# An antibody Fv against a helix-turn-helix protein, one substitution at a time

The target is a helix-turn-helix domain-containing protein from the Terrabacteria group. Its binding site spans a pair of helices, the neighbouring strands and several loops.

Target sequence: MTQAPSSSEELLQVLNALASPHRLRIIAALAGSRVYVSQLARQLQMNRPLLYMHLQRLEAAGLVTGTLETTRDGSSVKYFELVPFVLSLTPEAITEAMRSPQSEQVETGGAGTGGPQSGGSGEDKS

Starting Fv: VH: QVQLVQSGAEVKKPGASVKVSCKASGYTFTDNVIHWVRQAPGQGLEWMGRIDPYNGFKKYAPRLQDRVTMTRDTSTSTVYMELSSLRSEDTAVYYCARYALNGIFDYWGQGTTVTVSS VL: DVVMTQSPLSLPVTLGQPASISCKSSQSLLLTSGSSSLHWFQQRPGQSPRRLIAKVSNRSSGVPDRFSGSGSGTDFTLKISRVEAEDVGVYYCMQHVRGPATFGQGTRLEIK

A model of the two together, with the target as the first chain:
Amino acid sequence: MTQAPSSSEELLQVLNALASPHRLRIIAALAGSRVYVSQLARQLQMNRPLLYMHLQRLEAAGLVTGTLETTRDGSSVKYFELVPFVLSLTPEAITEAMRSPQSEQVETGGAGTGGPQSGGSGEDKS
Amino acid sequence: QVQLVQSGAEVKKPGASVKVSCKASGYTFTDNVIHWVRQAPGQGLEWMGRIDPYNGFKKYAPRLQDRVTMTRDTSTSTVYMELSSLRSEDTAVYYCARYALNGIFDYWGQGTTVTVSS
Amino acid sequence: DVVMTQSPLSLPVTLGQPASISCKSSQSLLLTSGSSSLHWFQQRPGQSPRRLIAKVSNRSSGVPDRFSGSGSGTDFTLKISRVEAEDVGVYYCMQHVRGPATFGQGTRLEIK
């Protein structure tokens, strides 16, 4: 879940998660209600491995959360929903994030430089 | 066959540091955030922090942020938690846990006992 | 930080009888959909914690249907309809969507 970022690393994680047209479209599609992964894939015209990779990036930043649900016929489906957030990005907010003790421990890691991964597992029965 | 295997037990003196490893297998290491949770003898669970192996970004519990460091090595699929300036109250079992996309810690390491004694 | 308060902290139960554990959060755990992000874990004696129930009521794979969860917002309940010997252990509620992840104090379930 995203609160106002309290460190430069938290701020960067949220900003990196939002810095993708695909991920912004996912957020917009989840506005107002939960959506099943199958519906998200169709609505966004996104194959499931790609959708899953983006959902994992968003969930790692605390912006979405997923649920595995068992249907009446015993099969499993996944849906996602937004974690409520408000991001106010101002010079003051950035200055405050840089004062956190955790900001002095930021590792070198390039935003958006991770290699491509195989898509996520798709919908799992677990 | 997801598995998180932690390093062995450690005995440390006050003021020392300890570094616990957690090696992941059975899945793509960078897909899931790893959390660290500890449990003092006879007490409940205390969240210490988390690290995202994809990019190395981390968040620490405020009570521990001045003493804890979490890192990862993608080439060995291993995360590390280092706690410095150890005190007797840091005696605990330390767990790593994988955060699943369905909103829970689905796999836990076996735990690493750290004993801090004079 | 969100404080998670469990009651009771000690729960002796007769085999075959129901058990109920309360968890209250100091802040709302509601998500946009109206569901709540409250999770339950079980720790059997000498073992690592294991997942039990996600998001109030979604049982994890391998968890018997005698376990159920309910609640919303700030008030949540874990129920065991018929306690078995293997249910002995400590039960924790947890949230991770409001600031640092926090656990309840734990409820120790024992067979009397």

The structures and binding effects described here may be plausible, but all are computed and none is measured. Numbering runs sequentially along each chain, without an antibody numbering scheme. Binder residues are marked heavy or light, and unmarked residues belong to the target. Each mutant is compared with the parent sequence, meaning the best design up to that point.

## 1. Heavy G103A

Heavy G103A: essentially no change in predicted binding. This CDR-H3 glycine only grazes E59, T65 and G66, and the alanine makes no lasting contact at all. The loop seems to accommodate a methyl group without profiting from it, so the parent sequence keeps its glycine.

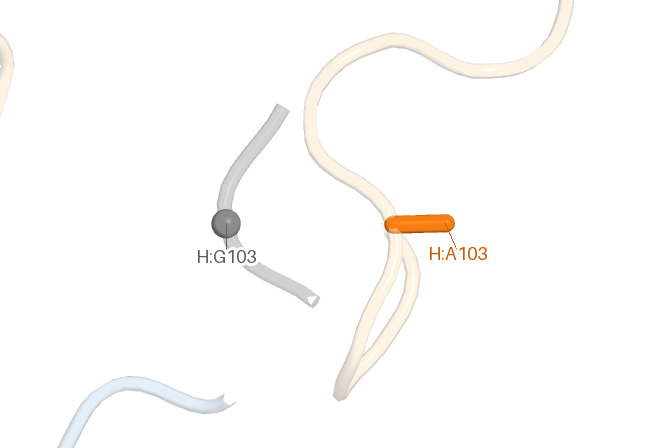
Heavy G103A, with the old binder laid onto the new pose, the old residue gray and the new orange; target residues, blue in close-ups, are too distant to appear here. These views use one predicted model apiece and draw its polar contacts as dashes; only those that persist from model to model count as bonds in the text.

## 2. Heavy K59T

When heavy K59T is applied, binding is expected to weaken sharply. The lysine, in CDR-H2, lies against E10 and forms a salt bridge with it, whereas the threonine mutant cannot be placed reliably on the target. Threonine has neither the reach nor the charge to pair with that glutamate, which probably accounts for the loss. The lysine stays.

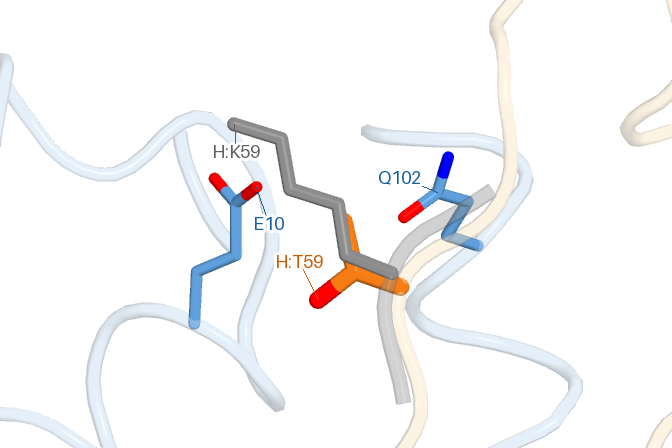
Heavy K59T, with the mutant laid onto the earlier pose beside E10 and Q102.

## 3. Heavy F57N

What is modeled in this case is heavy F57N, and it appears to impair binding severely. The CDR-H2 phenylalanine rests on E9, L12 and Q13, along one face of the target's first helix. With asparagine, no convincing binding mode emerges. A small polar amide is presumably a poor replacement for a ring that covers a leucine and the aliphatic parts of its neighbours, and the substitution is dropped.

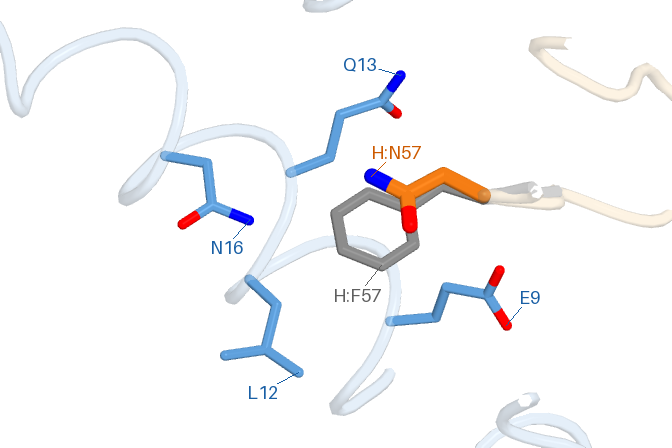
Heavy F57N, with the mutant superimposed on the earlier pose next to E9, L12, Q13 and N16.

## 4. Heavy N32A

If heavy N32A were made, binding would be expected to improve. Neither residue holds a steady contact with the target from this CDR-H1 position, so the differences lie elsewhere. Heavy Y99 gains a hydrogen bond to E59 and heavy L101 reaches L55, while light T32 and light K55 lose hydrogen bonds to the backbones of L82 and G66, respectively.

The smaller side chain may let CDR-H3 settle better, although the contacts do not establish the cause. Heavy N32A enters the parent sequence.

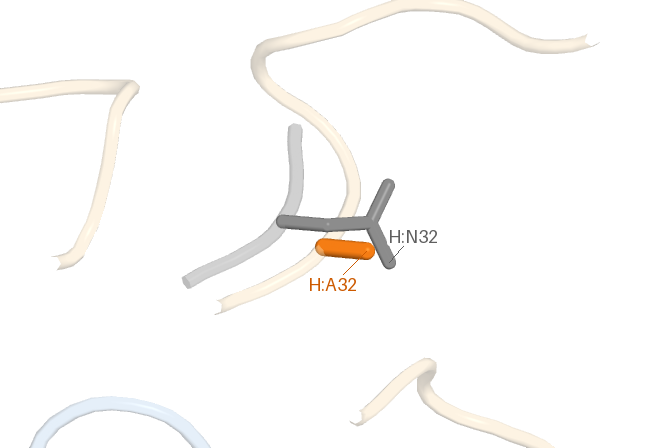
Heavy N32A, with no target residue near enough to be drawn.

## 5. Heavy G103E

With heavy G103E in place, the binder is predicted to outperform the parent sequence. The glycine just brushes G66, and the glutamate just brushes L68. Next door, heavy N102 gains a backbone hydrogen bond to E59 and contact with G66, and light K55 recovers its bond to the G66 backbone. In exchange, heavy L101 loses contact with E59 and light K55 loses a salt bridge with E81.

Since alanine is neutral here, simply replacing glycine seems insufficient. The longer, charged side chain may adjust how the loop sits against the strand. Heavy G103E is carried forward.

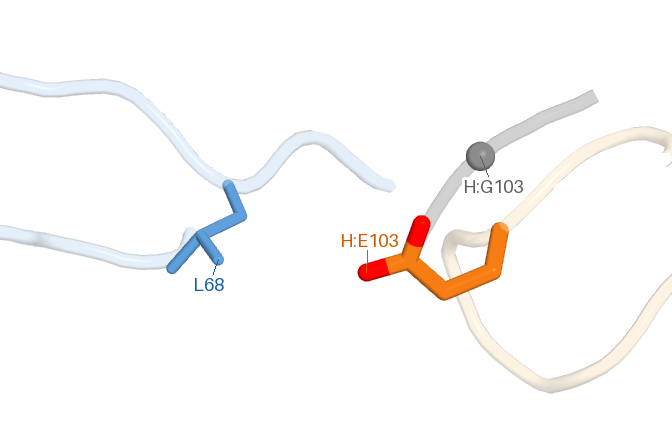
Heavy G103E beside L68.

## 6. Heavy K58Y

Heavy K58Y: a much worse binder, by prediction. This CDR-H2 lysine hydrogen-bonds to E9 through its backbone, and the tyrosine mutant has no well-defined pose. Tyrosine could in principle make the same bond, so that contact does not explain the result. A bulky ring may disturb the segment between heavy F57 and heavy K59, or the positive charge may matter near the acidic helix. The lysine is retained.

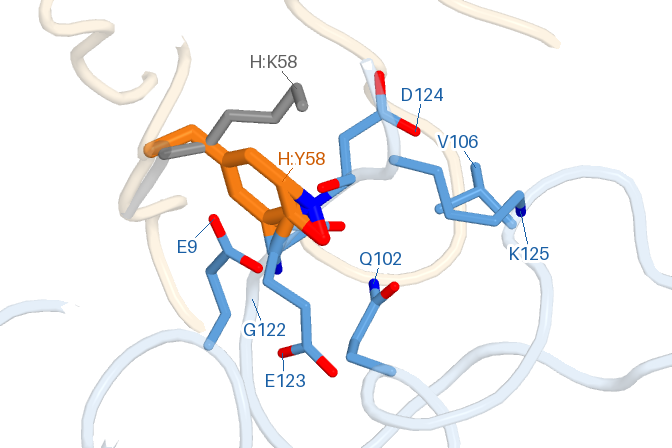
Heavy K58Y with E9, Q102, V106 and the stretch from G122 to K125.

## 7. Light K55D

When light K55D is applied, the computed hold on the target weakens. The CDR-L2 lysine lies along T65 and T67, hydrogen-bonding to both and to the G66 backbone. Aspartate keeps contact with T67 and bonds to the L68 backbone, and the whole pose shifts.

Light T32 and light S33 gain backbone hydrogen bonds to E81, and light N58 meets L68. However, heavy V33 leaves A60, heavy R50 loses its bond to Q13, and light L31 leaves V83. A short carboxylate apparently cannot stand in for a long hydrogen-bond donor among these oxygens. The parent sequence is unchanged.

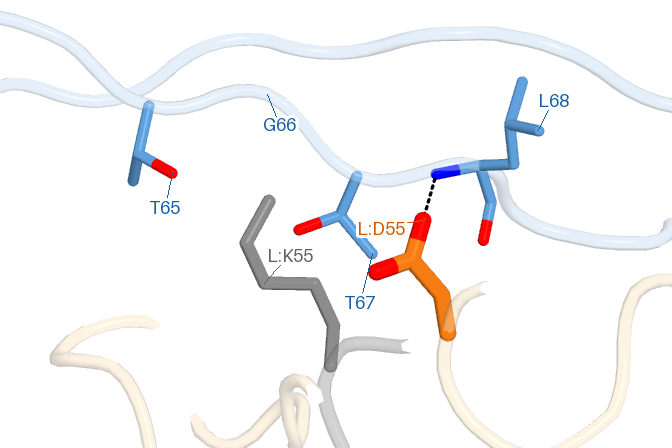
Light K55D against T65, G66, T67 and L68.

## 8. Light S35Y

Modeling light S35Y suggests that it leaves binding largely unaffected. The CDR-L1 serine hydrogen-bonds to E81, whereas the tyrosine leans on R34. The pose shifts, with light T32 gaining contact with P84 and a bond to the L82 backbone, and heavy F57 losing touch with N16. Gains and losses seem to cancel, and the serine stays.

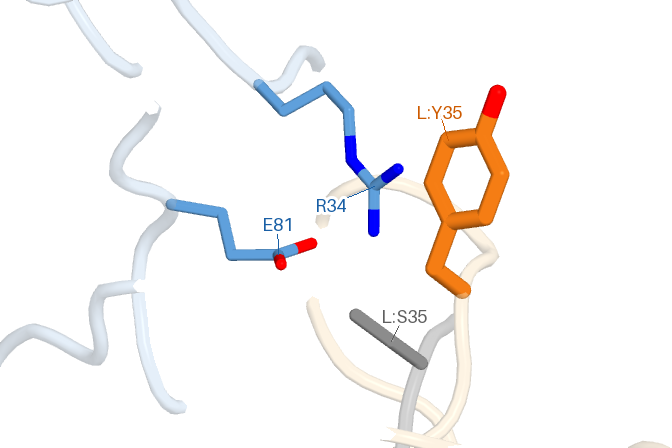
Light S35Y with R34 and E81.

## 9. Light T32H

If light T32H were made, predicted binding would be badly compromised. This CDR-L1 threonine sits against L82, and their backbones share a hydrogen bond. Histidine still touches L82 but loses that bond, reaching instead to A31 and G32 and bonding to the G32 backbone.

The mutant thus touches more of the target yet fares worse. Backbone pairing demands precise geometry, and it may be worth more here than anything the larger ring picks up. The threonine is kept.

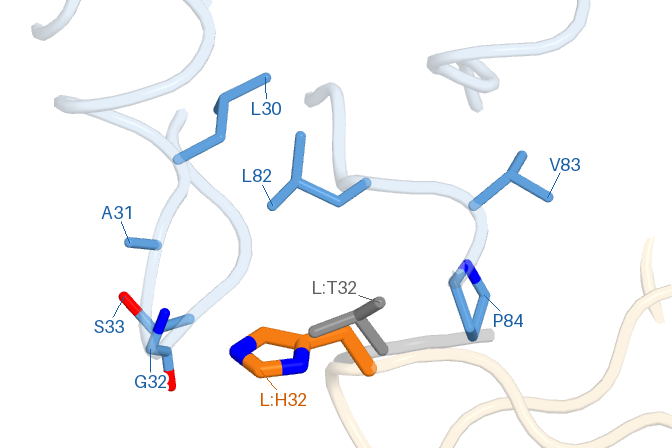
Light T32H among target residues L30 to S33 and L82 to P84.

## 10. Heavy A32L

With heavy A32L in place, the binder is predicted to fall far below the parent sequence. The alanine makes only glancing contact with Q56, and with leucine no reliable complex is obtained. Alanine does better than both the polar asparagine and the hydrophobic leucine, which suggests that size matters more than polarity at this point in CDR-H1. Alanine remains.

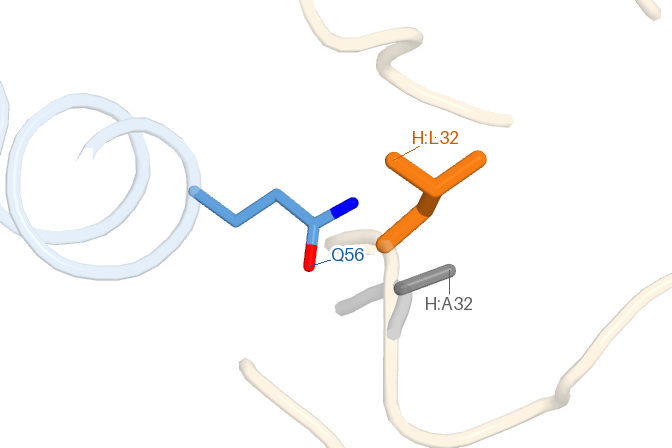
Heavy A32L near Q56.

## 11. Light K55L

Light K55L: a far poorer binder in the prediction. Leucine still rests on T67, but the contact with T65 and the hydrogen bonds to T65, T67 and the G66 backbone are gone. New contacts from heavy Q65 to P101, heavy N102 to F80 and light T32 to P84 do not make up for them.

Both an acidic and a hydrophobic replacement do worse, pointing to the lysine's amino group as the likely asset. The substitution is set aside.

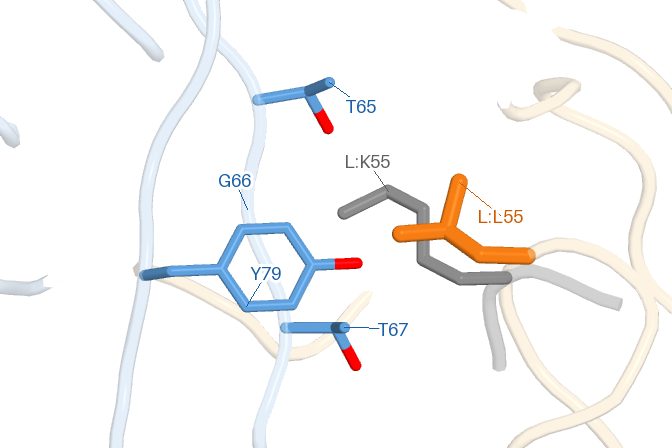
Light K55L with T65, G66, T67 and Y79.

## 12. Heavy L101W

When heavy L101W is applied, binding is predicted to weaken greatly. This CDR-H3 leucine nestles among Y52, L55, Q56 and F80, and its backbone hydrogen-bonds to Q56. The tryptophan mutant finds no dependable pose. The recess between helix and strand appears to suit a medium-sized aliphatic group, and an indole is probably too large for it. The parent sequence keeps leucine.

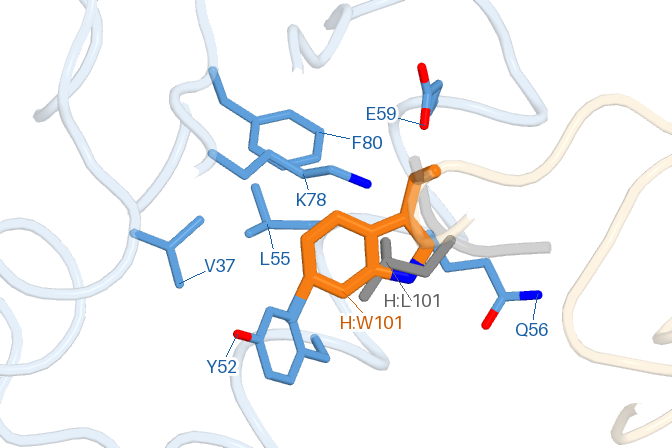
Heavy L101W surrounded by V37, Y52, L55, Q56, E59, K78 and F80.

## 13. Heavy Y54F

What is modeled here is heavy Y54F, and it appears to leave binding much as it is. Either ring lies against R57 from this CDR-H2 position. The aromatic surface seems to supply the contact, with little help from the hydroxyl. Tyrosine stays in the parent sequence.

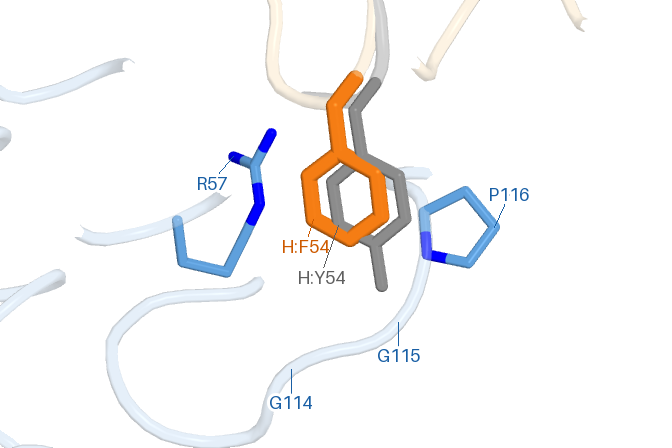
Heavy Y54F with R57, G114, G115 and P116.

## 14. Heavy N102G

If heavy N102G were made, binding would probably improve, according to the prediction. Glycine gives up the asparagine's contacts with G66 and T67 but preserves the backbone hydrogen bond to E59. Both of its CDR-H3 neighbours gain: heavy L101 makes a backbone hydrogen bond to K78, and heavy E103 now settles onto L68. Light S33 loses its packing against E81.

Removing the side chain may give the loop the room or backbone freedom to fit the strands more closely. Heavy N102G joins the parent sequence.

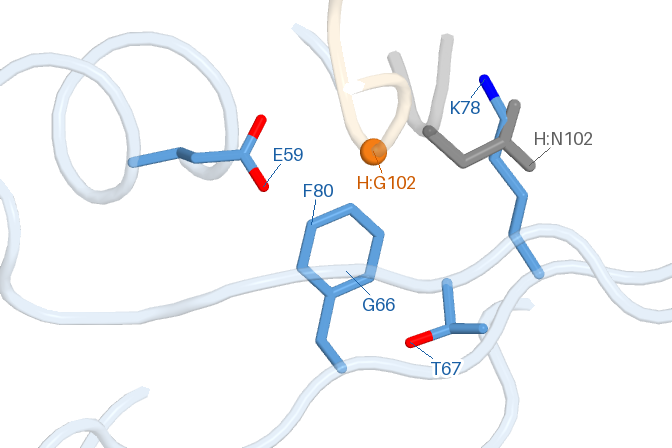
Heavy N102G with E59, G66, T67, K78 and F80.

## 15. Heavy T30S

With heavy T30S in place, the binder roughly matches the parent sequence in predicted binding. Threonine and serine alike only skim R57 from CDR-H1, and elsewhere light S33 regains its packing against E81. The threonine's methyl group seems to matter little at this peripheral position, and the substitution is not adopted.

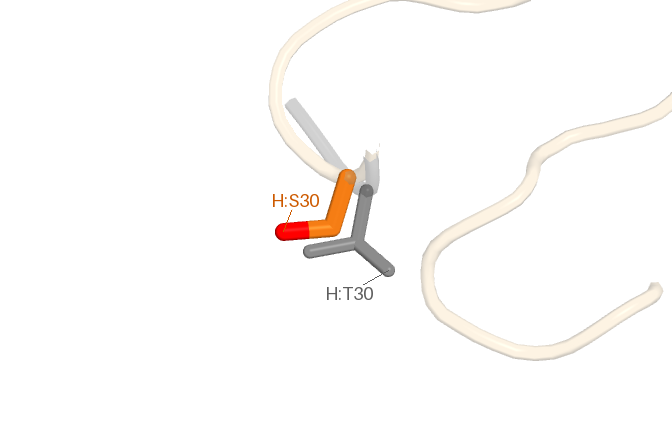
Heavy T30S, with no target residue close enough to show.

## 16. Light S35D

Light S35D: little or no change in computed binding. The serine's hydrogen bond to E81 gives way to a salt bridge with R34, but the aspartate also presses against E81, bringing like charges together. Elsewhere, heavy K58 gains packing against E9 and light S33 against E81. Attraction and repulsion plausibly offset each other, and serine is retained.

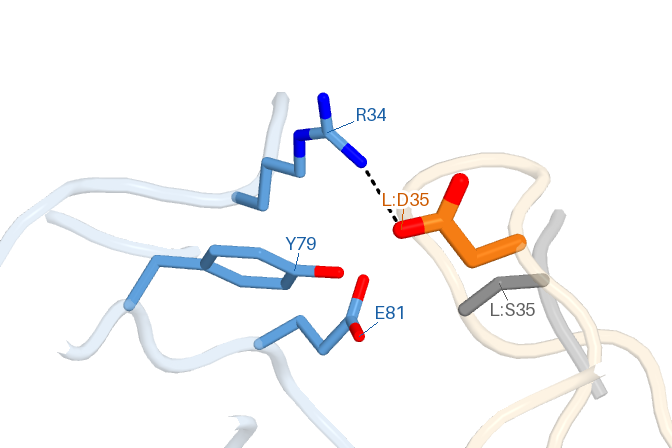
Light S35D with R34, Y79 and E81.

## The best design and what the target wants

The best design carries heavy N32A + heavy G103E + heavy N102G. It is predicted to bind far better than the starting Fv, with a confidently modeled interface.

Final Fv: VH: QVQLVQSGAEVKKPGASVKVSCKASGYTFTDAVIHWVRQAPGQGLEWMGRIDPYNGFKKYAPRLQDRVTMTRDTSTSTVYMELSSLRSEDTAVYYCARYALGEIFDYWGQGTTVTVSS VL: DVVMTQSPLSLPVTLGQPASISCKSSQSLLLTSGSSSLHWFQQRPGQSPRRLIAKVSNRSSGVPDRFSGSGSGTDFTLKISRVEAEDVGVYYCMQHVRGPATFGQGTRLEIK

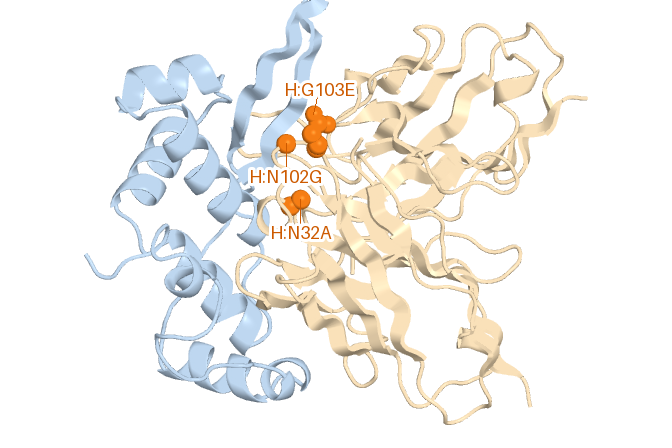
The final complex, with the target pale blue, the binder pale orange and the side chains that differ from the start as orange spheres.

On the target's first helix, the predictions favor an aromatic ring at heavy 57 over L12 and its neighbours, lysine at heavy 58, and a long positive side chain at heavy 59 facing E10. Against R57, either tyrosine or phenylalanine serves at heavy 54. Heavy D52 pairs with R57, heavy R50 bonds to Q13 and heavy Y99 bonds to E59 and T65, though no substitution tests these three.

Toward the strands, they favor leucine at heavy 101 in the recess lined by Y52, L55 and F80, lysine at light 55 donating hydrogen bonds along T65 to T67, and threonine at light 32 with its backbone paired to L82. The predicted gains come from alanine at heavy 32, glycine at heavy 102 and glutamate at heavy 103, which seem to act largely by helping other residues fit. Heavy 30 and light 35 tolerate the replacements tried.

The predictions argue against added bulk at heavy 32, heavy 101 and light 32, against a small polar residue at heavy 57, and against giving up the lysines at heavy 58, heavy 59 and light 55. Overall they favor keeping these anchors intact while giving CDR-H3 room to settle between helix and strand.